The target is a DUF4364 family protein from a Tissierellia bacterium, possibly a single domain of it.

Target sequence: MENSFHSKIAKEKLMILYIIKKSKFTMTYNNLSNLILEFELMNYFEFVEYFSELSSSNFIEKWQGPEVKLTDFAIQALELLEETIDKDVKMLIDDIFSEDSKSIDLREFQIVPLENGKCIVKLTITGDLDEHFSMNFTADSIEEAKKIERSWSNKNKSLYREIVNIIKEARL

The site is mostly helical and draws on three parts of the target: the N-terminal stretch up to Leu14, a helix end and loop from Glu53 to Phe59, and a helical face from Phe73 to Thr84. The design is a 67-residue minibinder with two helices.

Starting binder: MSRRERIYERLREMLPALMATAEAEVEYYKENGEDDFDELDEETAKMFKAFRELMRMAEDLLDDEDD

This is the structural model for those sequences.
Amino acid sequence: MENSFHSKIAKEKLMILYIIKKSKFTMTYNNLSNLILEFELMNYFEFVEYFSELSSSNFIEKWQGPEVKLTDFAIQALELLEETIDKDVKMLIDDIFSEDSKSIDLREFQIVPLENGKCIVKLTITGDLDEHFSMNFTADSIEEAKKIERSWSNKNKSLYREIVNIIKEARL
Amino acid sequence: MSRRERIYERLREMLPALMATAEAEVEYYKENGEDDFDELDEETAKMFKAFRELMRMAEDLLDDEDD
């Protein structure tokens, strides 16, 4: 059996654990999967499989919410094996979560169609230190919702702070 | 000491702690009159499954580096 295939699986599982450990916010499964996709860290279907295996092997805490948290055992395992992670991979992941990096917040955007041709837009951003912003509102059409989605995706760091500041200053 | 030797030594050090934890759980179950032995056995199996997976990951990662 080819050793490089098994090594790849172990490296990708270890990368998943490292991402969860290094995050500056409460990780959810959706946040994690979005990071995997956005930064092309591994094949998405491989990620799904390996995350499931880590969860069944008691590396991921089991609970009823959407949160993803390492078990104490997984933290020990990562401390043991972290030195085997490629330096470039660690730097990439560390940079994603650095306080000096303002280029990425984790975000979710949903469009829920309504019978009348309108839709509900649900958007969420999760930032450092458990910063959380969510909003639901009605858009006039799916096309309008997609325009909002593109704008949100390109400016969510700036827009988050601008919205908060507008609210603060409107009645101060 | 090489990275391989350090990692295997630390893995070896983890095993006695796992055994001690398992023994303590069995003793606690015995002393408190719990008759849910199947649940105790399942928890112990999960703990050793996790350790076995860790050993496999370590072996796979270290074998790749030695090539």

Every structure and binding outcome here is a computed prediction, with no laboratory measurement behind it. Mutations are always in the binder. Each mutant is built on and compared with the current lead, the best design so far.

## Mutant 1

Q: What does Glu65Ala do?

A: Predicted binding is about the same, so the starting design remains the current lead. Binder Glu65, late in helix 2, only grazes target Thr84, and alanine makes no lasting contact. Binder Arg3 also loses its hydrogen bond to the backbone of target Glu83, at no evident cost.

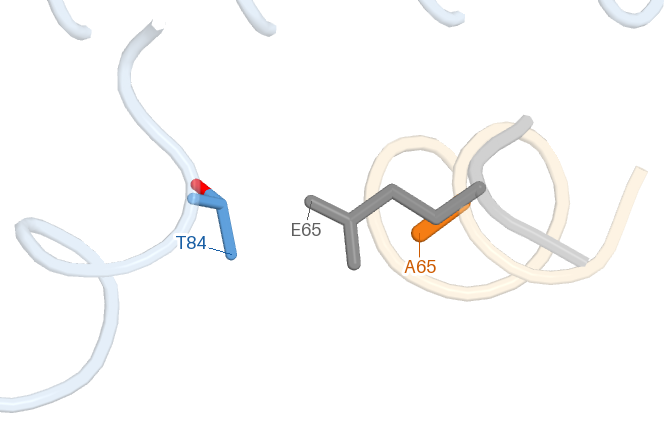
Glu65Ala beside target Thr84, with the old side chain in gray, the new one in orange and the target residue in blue. These views use one predicted model apiece and draw its polar contacts as dashes; some don't hold up in repeat predictions, and the text doesn't count them.

## Mutant 2

Q: How does Leu11Phe/Leu54Gln fare?

A: It is far less likely to bind, by the model, and is dropped. In the current lead, binder Leu11 touches target Leu80, while binder Leu54 sits against target Phe73, Ala77, Leu80 and Leu81. The mutant cannot be placed reliably. A polar amide on this hydrophobic patch is a plausible cause, though the bulkier phenylalanine may contribute.

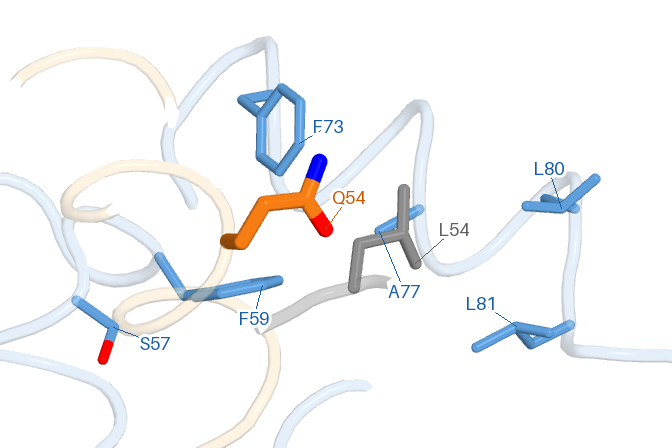
Leu54Gln, laid onto the earlier pose, near target Phe73, Ala77, Leu80 and Leu81.

## Mutant 3

Q: What follows from Arg10Gly/Leu54Asn/Leu61Tyr?

A: Predicted affinity decreases sharply, and the current lead stays. Binder Arg10 ordinarily hydrogen-bonds to the backbone of target Glu79, and binder Leu61 rests on target Ala10, Lys11 and Leu81. No dependable complex emerges for the mutant. Position 54 again turns polar, but glycine could also loosen helix 1, and tyrosine could crowd its neighbours.

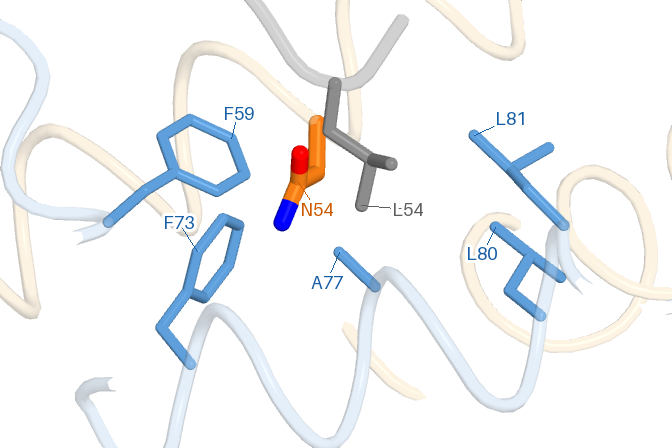
Leu54Asn, superimposed on the earlier pose, near target Phe73, Ala77, Leu80 and Leu81.

## Mutant 4

Q: Where does Arg10Lys/Leu11Phe/Glu65Leu stand?

A: It comes out behind in the prediction and is set aside. Binder Arg10 and Leu11 both lie against target Leu80 in the current lead, so replacing them may disturb the fit of helix 1. The new pose is too uncertain to confirm this.

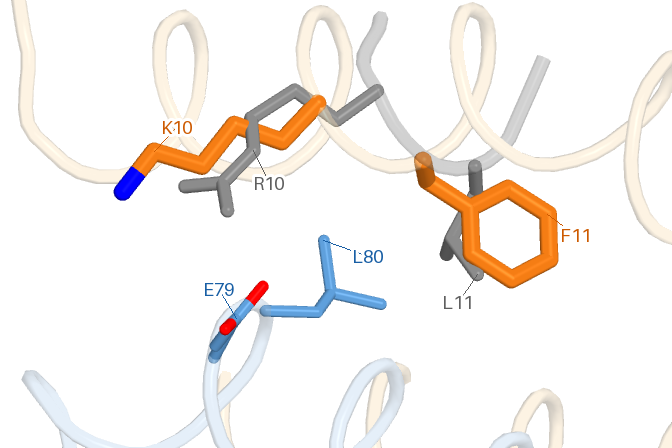
Arg10Lys/Leu11Phe with target Glu79 and Leu80.

## Mutant 5

Q: What happens with Ile7Leu?

A: Predicted binding is weaker, so isoleucine stays. Binder Ile7, in helix 1, meets target Leu80, Leu81 and Glu83, whereas the mutant has no convincing placement. The two side chains are equal in size and both hydrophobic, which suggests that shape matters here.

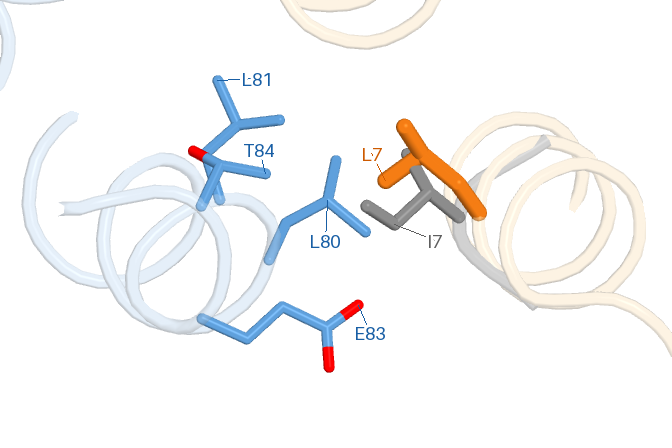
Ile7Leu facing target Leu80, Leu81, Glu83 and Thr84.

## Mutant 6

Q: What is the effect of Glu53Leu?

A: Predicted affinity increases, and this becomes the current lead. Binder Glu53, in helix 2, forms a salt bridge with target Lys13 and touches target Phe59. Leucine gives up the bridge but lies against both Ser57 and Phe59 of the target. A nonpolar side chain probably suits that aromatic neighbour better than a carboxylate, which is costly to strip of water.

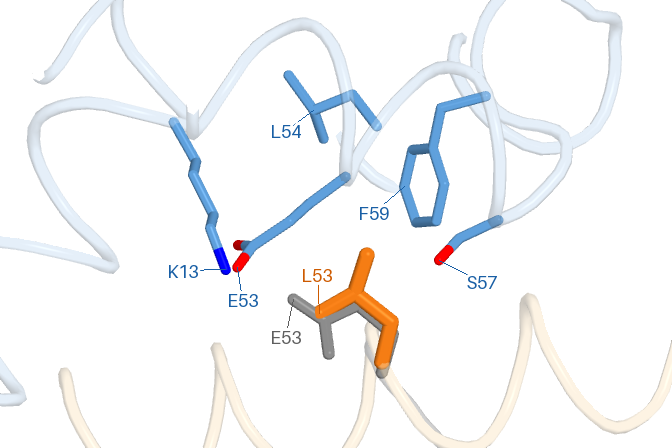
Binder Glu53Leu near target Lys13, Ser57 and Phe59.

## Mutant 7

Q: How does Ala50Leu/Asp60Leu/Leu61Ile compare?

A: The model finds it less likely to bind, and it is not kept. All three helix 2 positions face the target in the current lead: Ala50 meets target Phe73, Asp60 meets target His6, and Leu61 meets target Ala10, Lys11 and Leu81. The mutant's contacts cannot be trusted, and no single mutation can be blamed.

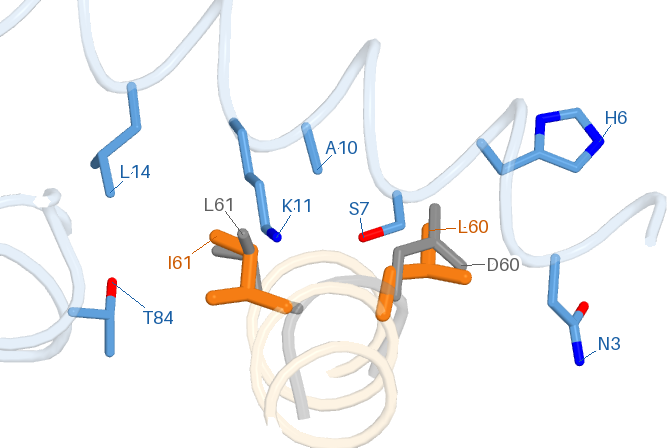
Asp60Leu/Leu61Ile near target His6, Ala10, Lys11 and Thr84.

## Mutant 8

Q: What comes of Arg6Tyr/Arg10Gln/Ala50Ser?

A: Predicted affinity holds level, and the current lead is retained. Binder position 6 trades a salt bridge with target Glu83 for a glancing touch on target Leu80. Binder Gln10 still meets target Leu80, and binder Ser50 still meets target Phe73. Other contacts shift both ways, but the salt bridge appears dispensable.

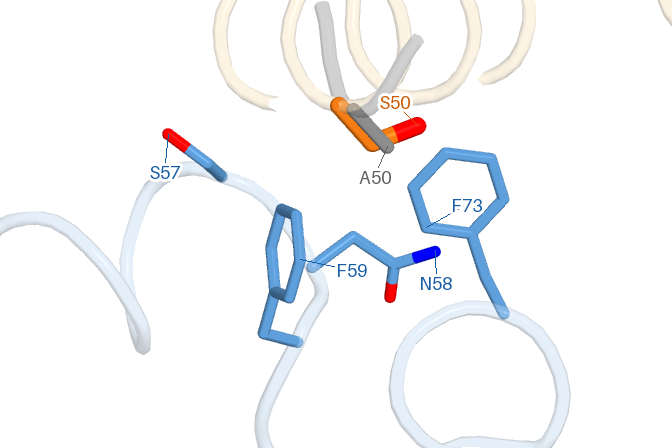
Ala50Ser with target Ser57, Asn58, Phe59 and Phe73.

## Mutant 9

Q: What does Ile7Tyr/Phe51Tyr bring?

A: The modelled interface deteriorates, so the pair is discarded. Binder Tyr7 hydrogen-bonds to target Glu83 and touches target Leu80 and Thr84, but lacks isoleucine's contact with target Leu81. Binder Tyr51 only brushes target Phe73, where phenylalanine sits firmly. The lost hydrophobic packing may outweigh the new hydrogen bond.

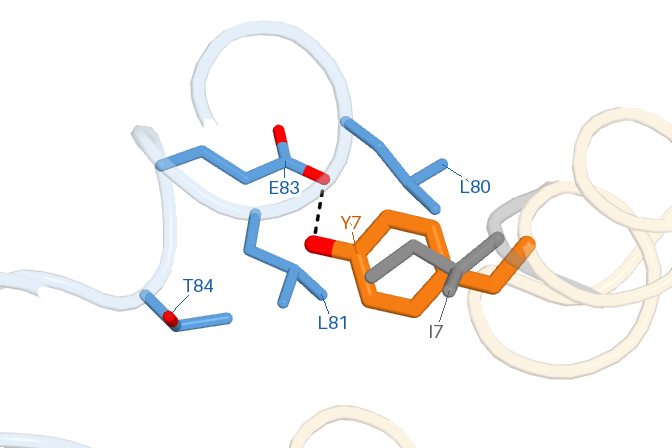
Ile7Tyr beside target Leu80, Leu81, Glu83 and Thr84.

## Mutant 10

Q: How does Leu61Ile do alone?

A: It comes out ahead in the prediction and is carried forward. Isoleucine keeps the contacts with target Ala10 and Lys11 and exchanges target Leu81 for Thr84, while binder Ala58 now reaches target Leu81. The different branching may seat helix 2 better, although binder Asp64 loses its salt bridge to target Lys11. Mutant 7's setback therefore probably involves Ala50Leu, Asp60Leu or both.

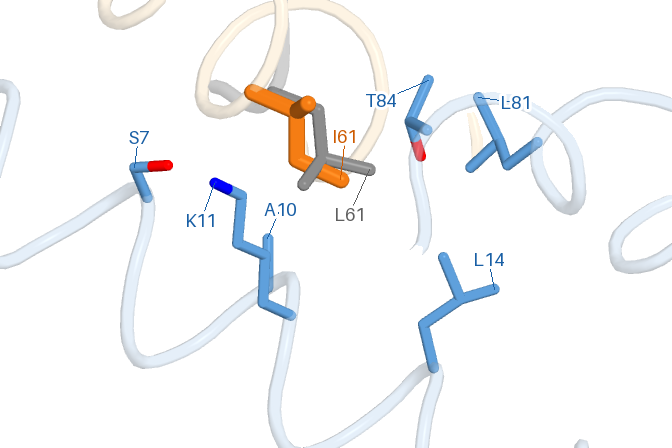
Leu61Ile among target Ala10, Lys11, Leu81 and Thr84.

## Mutant 11

Q: What about Glu42Asp?

A: The prediction is essentially unchanged, and the mutation is not adopted. Neither acidic side chain at this helix 2 position keeps in contact with the target.

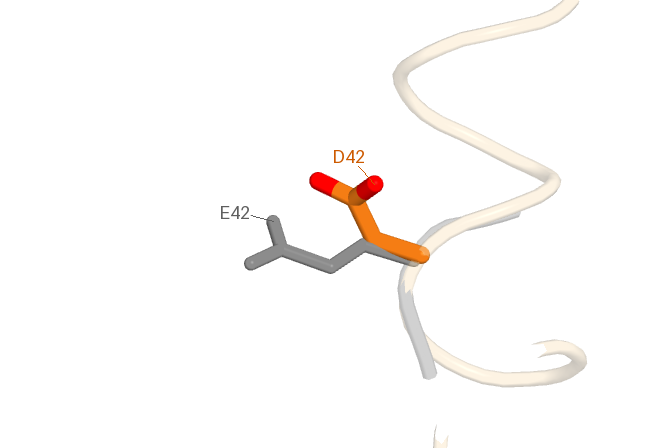
Glu42Asp, with no target residue close enough to draw.

## Mutant 12

Q: What results from Pro16Ala/Lys46Thr/Phe51Tyr?

A: Predicted binding is stronger, and all three mutations enter the current lead. Binder Lys46 sits near target Lys62, another positive charge. Threonine removes that pairing and rests on target Asn58, while binder Lys49 gains a hydrogen bond to the backbone of target Ser56. Binder Ala16 is off the interface but may steady helix 1 by replacing proline. Binder Tyr51 again only skims target Phe73. The credit cannot be divided among them.

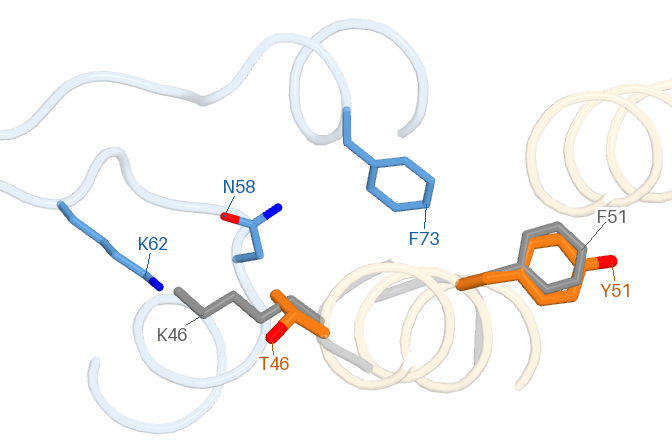
Lys46Thr/Phe51Tyr with target Asn58, Lys62 and Phe73.

## Mutant 13

Q: How does Glu27Ala/Glu34Ile/Ala50Gly turn out?

A: The modelled interface improves, making this the current lead. Binder positions 27, in helix 1, and 34, in the loop, have no lasting target contact before or after. Binder position 50 goes from resting on target Phe73 to lightly touching target Ser57, Phe59 and Phe73, and binder Met14 gains target Gln76. Glycine may allow a closer approach, or losing two negative charges may suit this acidic target. The contacts do not settle it.

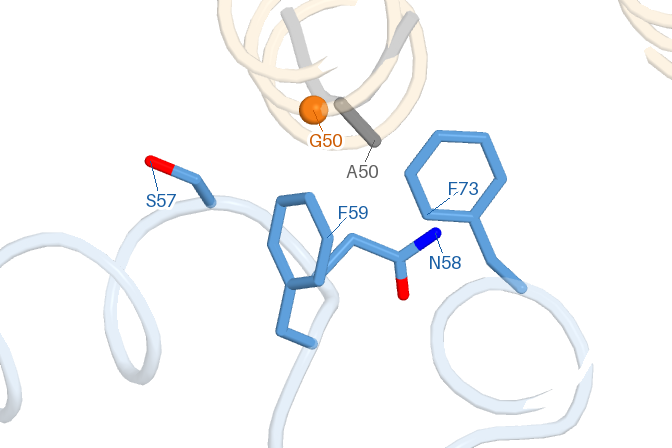
Ala50Gly opposite target Ser57, Asn58, Phe59 and Phe73.

## Mutant 14

Q: What does Leu11Lys/Leu53Val/Asp64Leu do?

A: Predicted binding is much weaker, and the mutant is rejected. Binder Lys11 abandons leucine's contact with target Leu80. Along the same helix, binder Ile7 loses target Leu80 and Leu81, and binder Met14 loses target Phe73. Binder Val53 keeps the same partners, while binder Leu64 forfeits a hydrogen bond to the backbone of target Ser4. The new charge plausibly pulls helix 1 off the hydrophobic patch, though it is not tested alone.

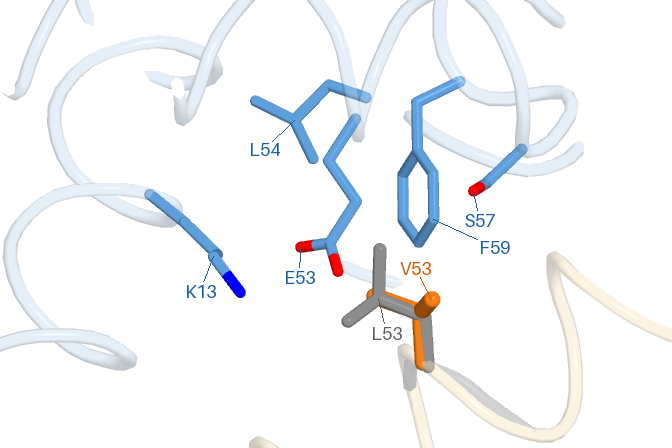
Binder Leu53Val near target Lys13, Glu53 and Phe59.

## Mutant 15

Q: Where does Met47Leu land?

A: It is about as likely to bind, by the model, and methionine stays. In helix 2, leucine turns a faint touch on target Asn58 into firmer packing, which apparently adds little against this polar loop residue.

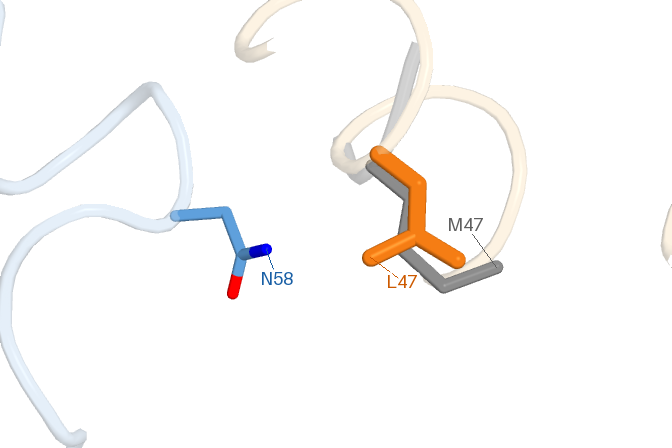
Met47Leu next to target Asn58.

## Mutant 16

Q: What is the outcome of Ile7Trp/Asp64Asn?

A: The prediction is roughly a tie, so the current lead stands. Binder Trp7 retains target Leu80 and Leu81, adds target Glu83 and Thr84, and hydrogen-bonds to target Glu83 and the Leu80 backbone. Binder Asn64 preserves the bond to the backbone of target Ser4. However, binder Leu54 and Ala58 lose target Leu80 and Leu81 respectively, perhaps offsetting the gains.

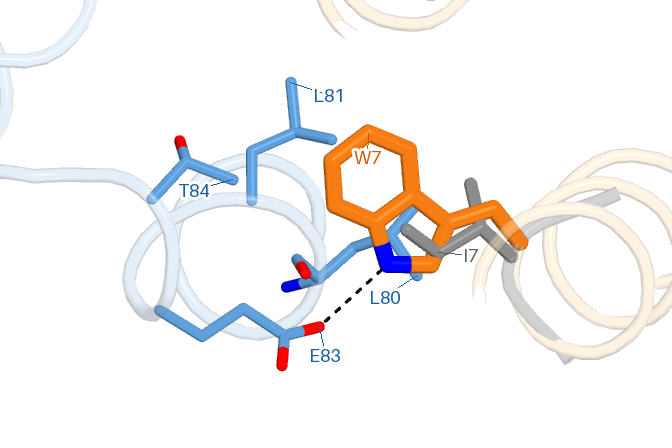
Ile7Trp with target Leu80, Leu81, Glu83 and Thr84.

## Mutant 17

Q: How does Ile7Val/Leu18Thr fare?

A: Predicted affinity increases, and both helix 1 mutations are kept. Binder Val7 holds target Leu80 but not Leu81, and binder Thr18 grazes target Phe73, where leucine has no regular contact. Binder Thr46 gains target Ser57, while binder Leu54 loses target Leu80 and Leu81. These contacts do not readily explain the gain.

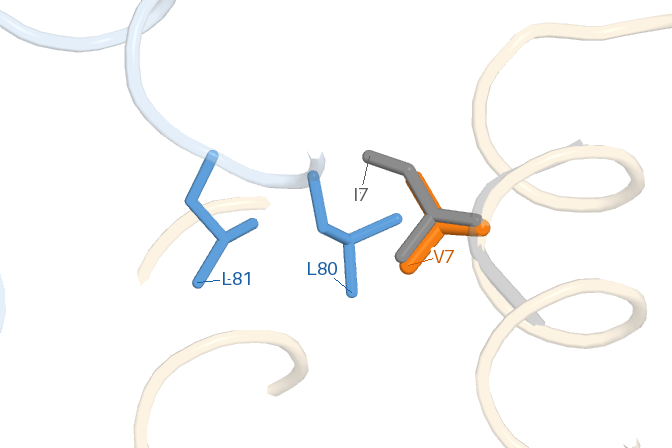
Ile7Val beside target Leu80 and Leu81.

## Mutant 18

Q: What happens with Ala17Gly?

A: Predicted binding hardly moves, and alanine is retained. Neither residue at this helix 1 position engages the target.

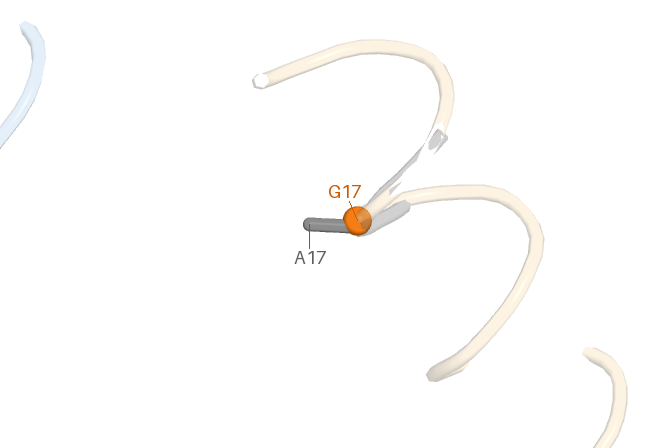
Ala17Gly, with no target residue near enough to show.

## What the predictions favor

The best design overall is mutant 17, far ahead of the start in predicted binding and with a confidently modelled interface. It carries Ile7Val/Pro16Ala/Leu18Thr/Glu27Ala/Glu34Ile/Lys46Thr/Ala50Gly/Phe51Tyr/Glu53Leu/Leu61Ile.

Final binder: MSRRERVYERLREMLAATMATAEAEVAYYKENGIDDFDELDEETATMFKGYRLLMRMAEDILDDEDD

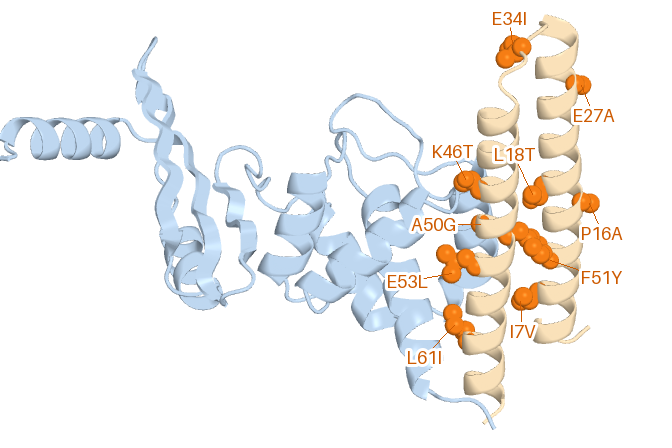
The final complex, with the target in pale blue, the binder in pale orange and side chains that differ from the start as orange spheres.

The predictions favor a hydrophobic face spanning both binder helices. Binder Val7, Leu11, Met14, Leu54 and Ala58 cover the target helix from Phe73 to Leu81, while binder Met57 and Ile61 meet the target helix around Ala10. The clearest preferences, each tested alone, are leucine over glutamate at binder position 53, beside target Phe59, and isoleucine over leucine at 61.

Polar residues line the rim, where binder Arg3, Arg10, Lys49 and Asp64 pair with target Glu83, Gln76, Ser56 and Ser7 respectively. Combined mutants also suggest an uncharged residue at binder position 46 and a small one at 50.

The predictions disfavor polar residues at binder position 54 and lysine or phenylalanine at 11, though that evidence also comes from combinations. Binder position 7 follows no simple size rule, and extra contacts there do not guarantee stronger predicted binding.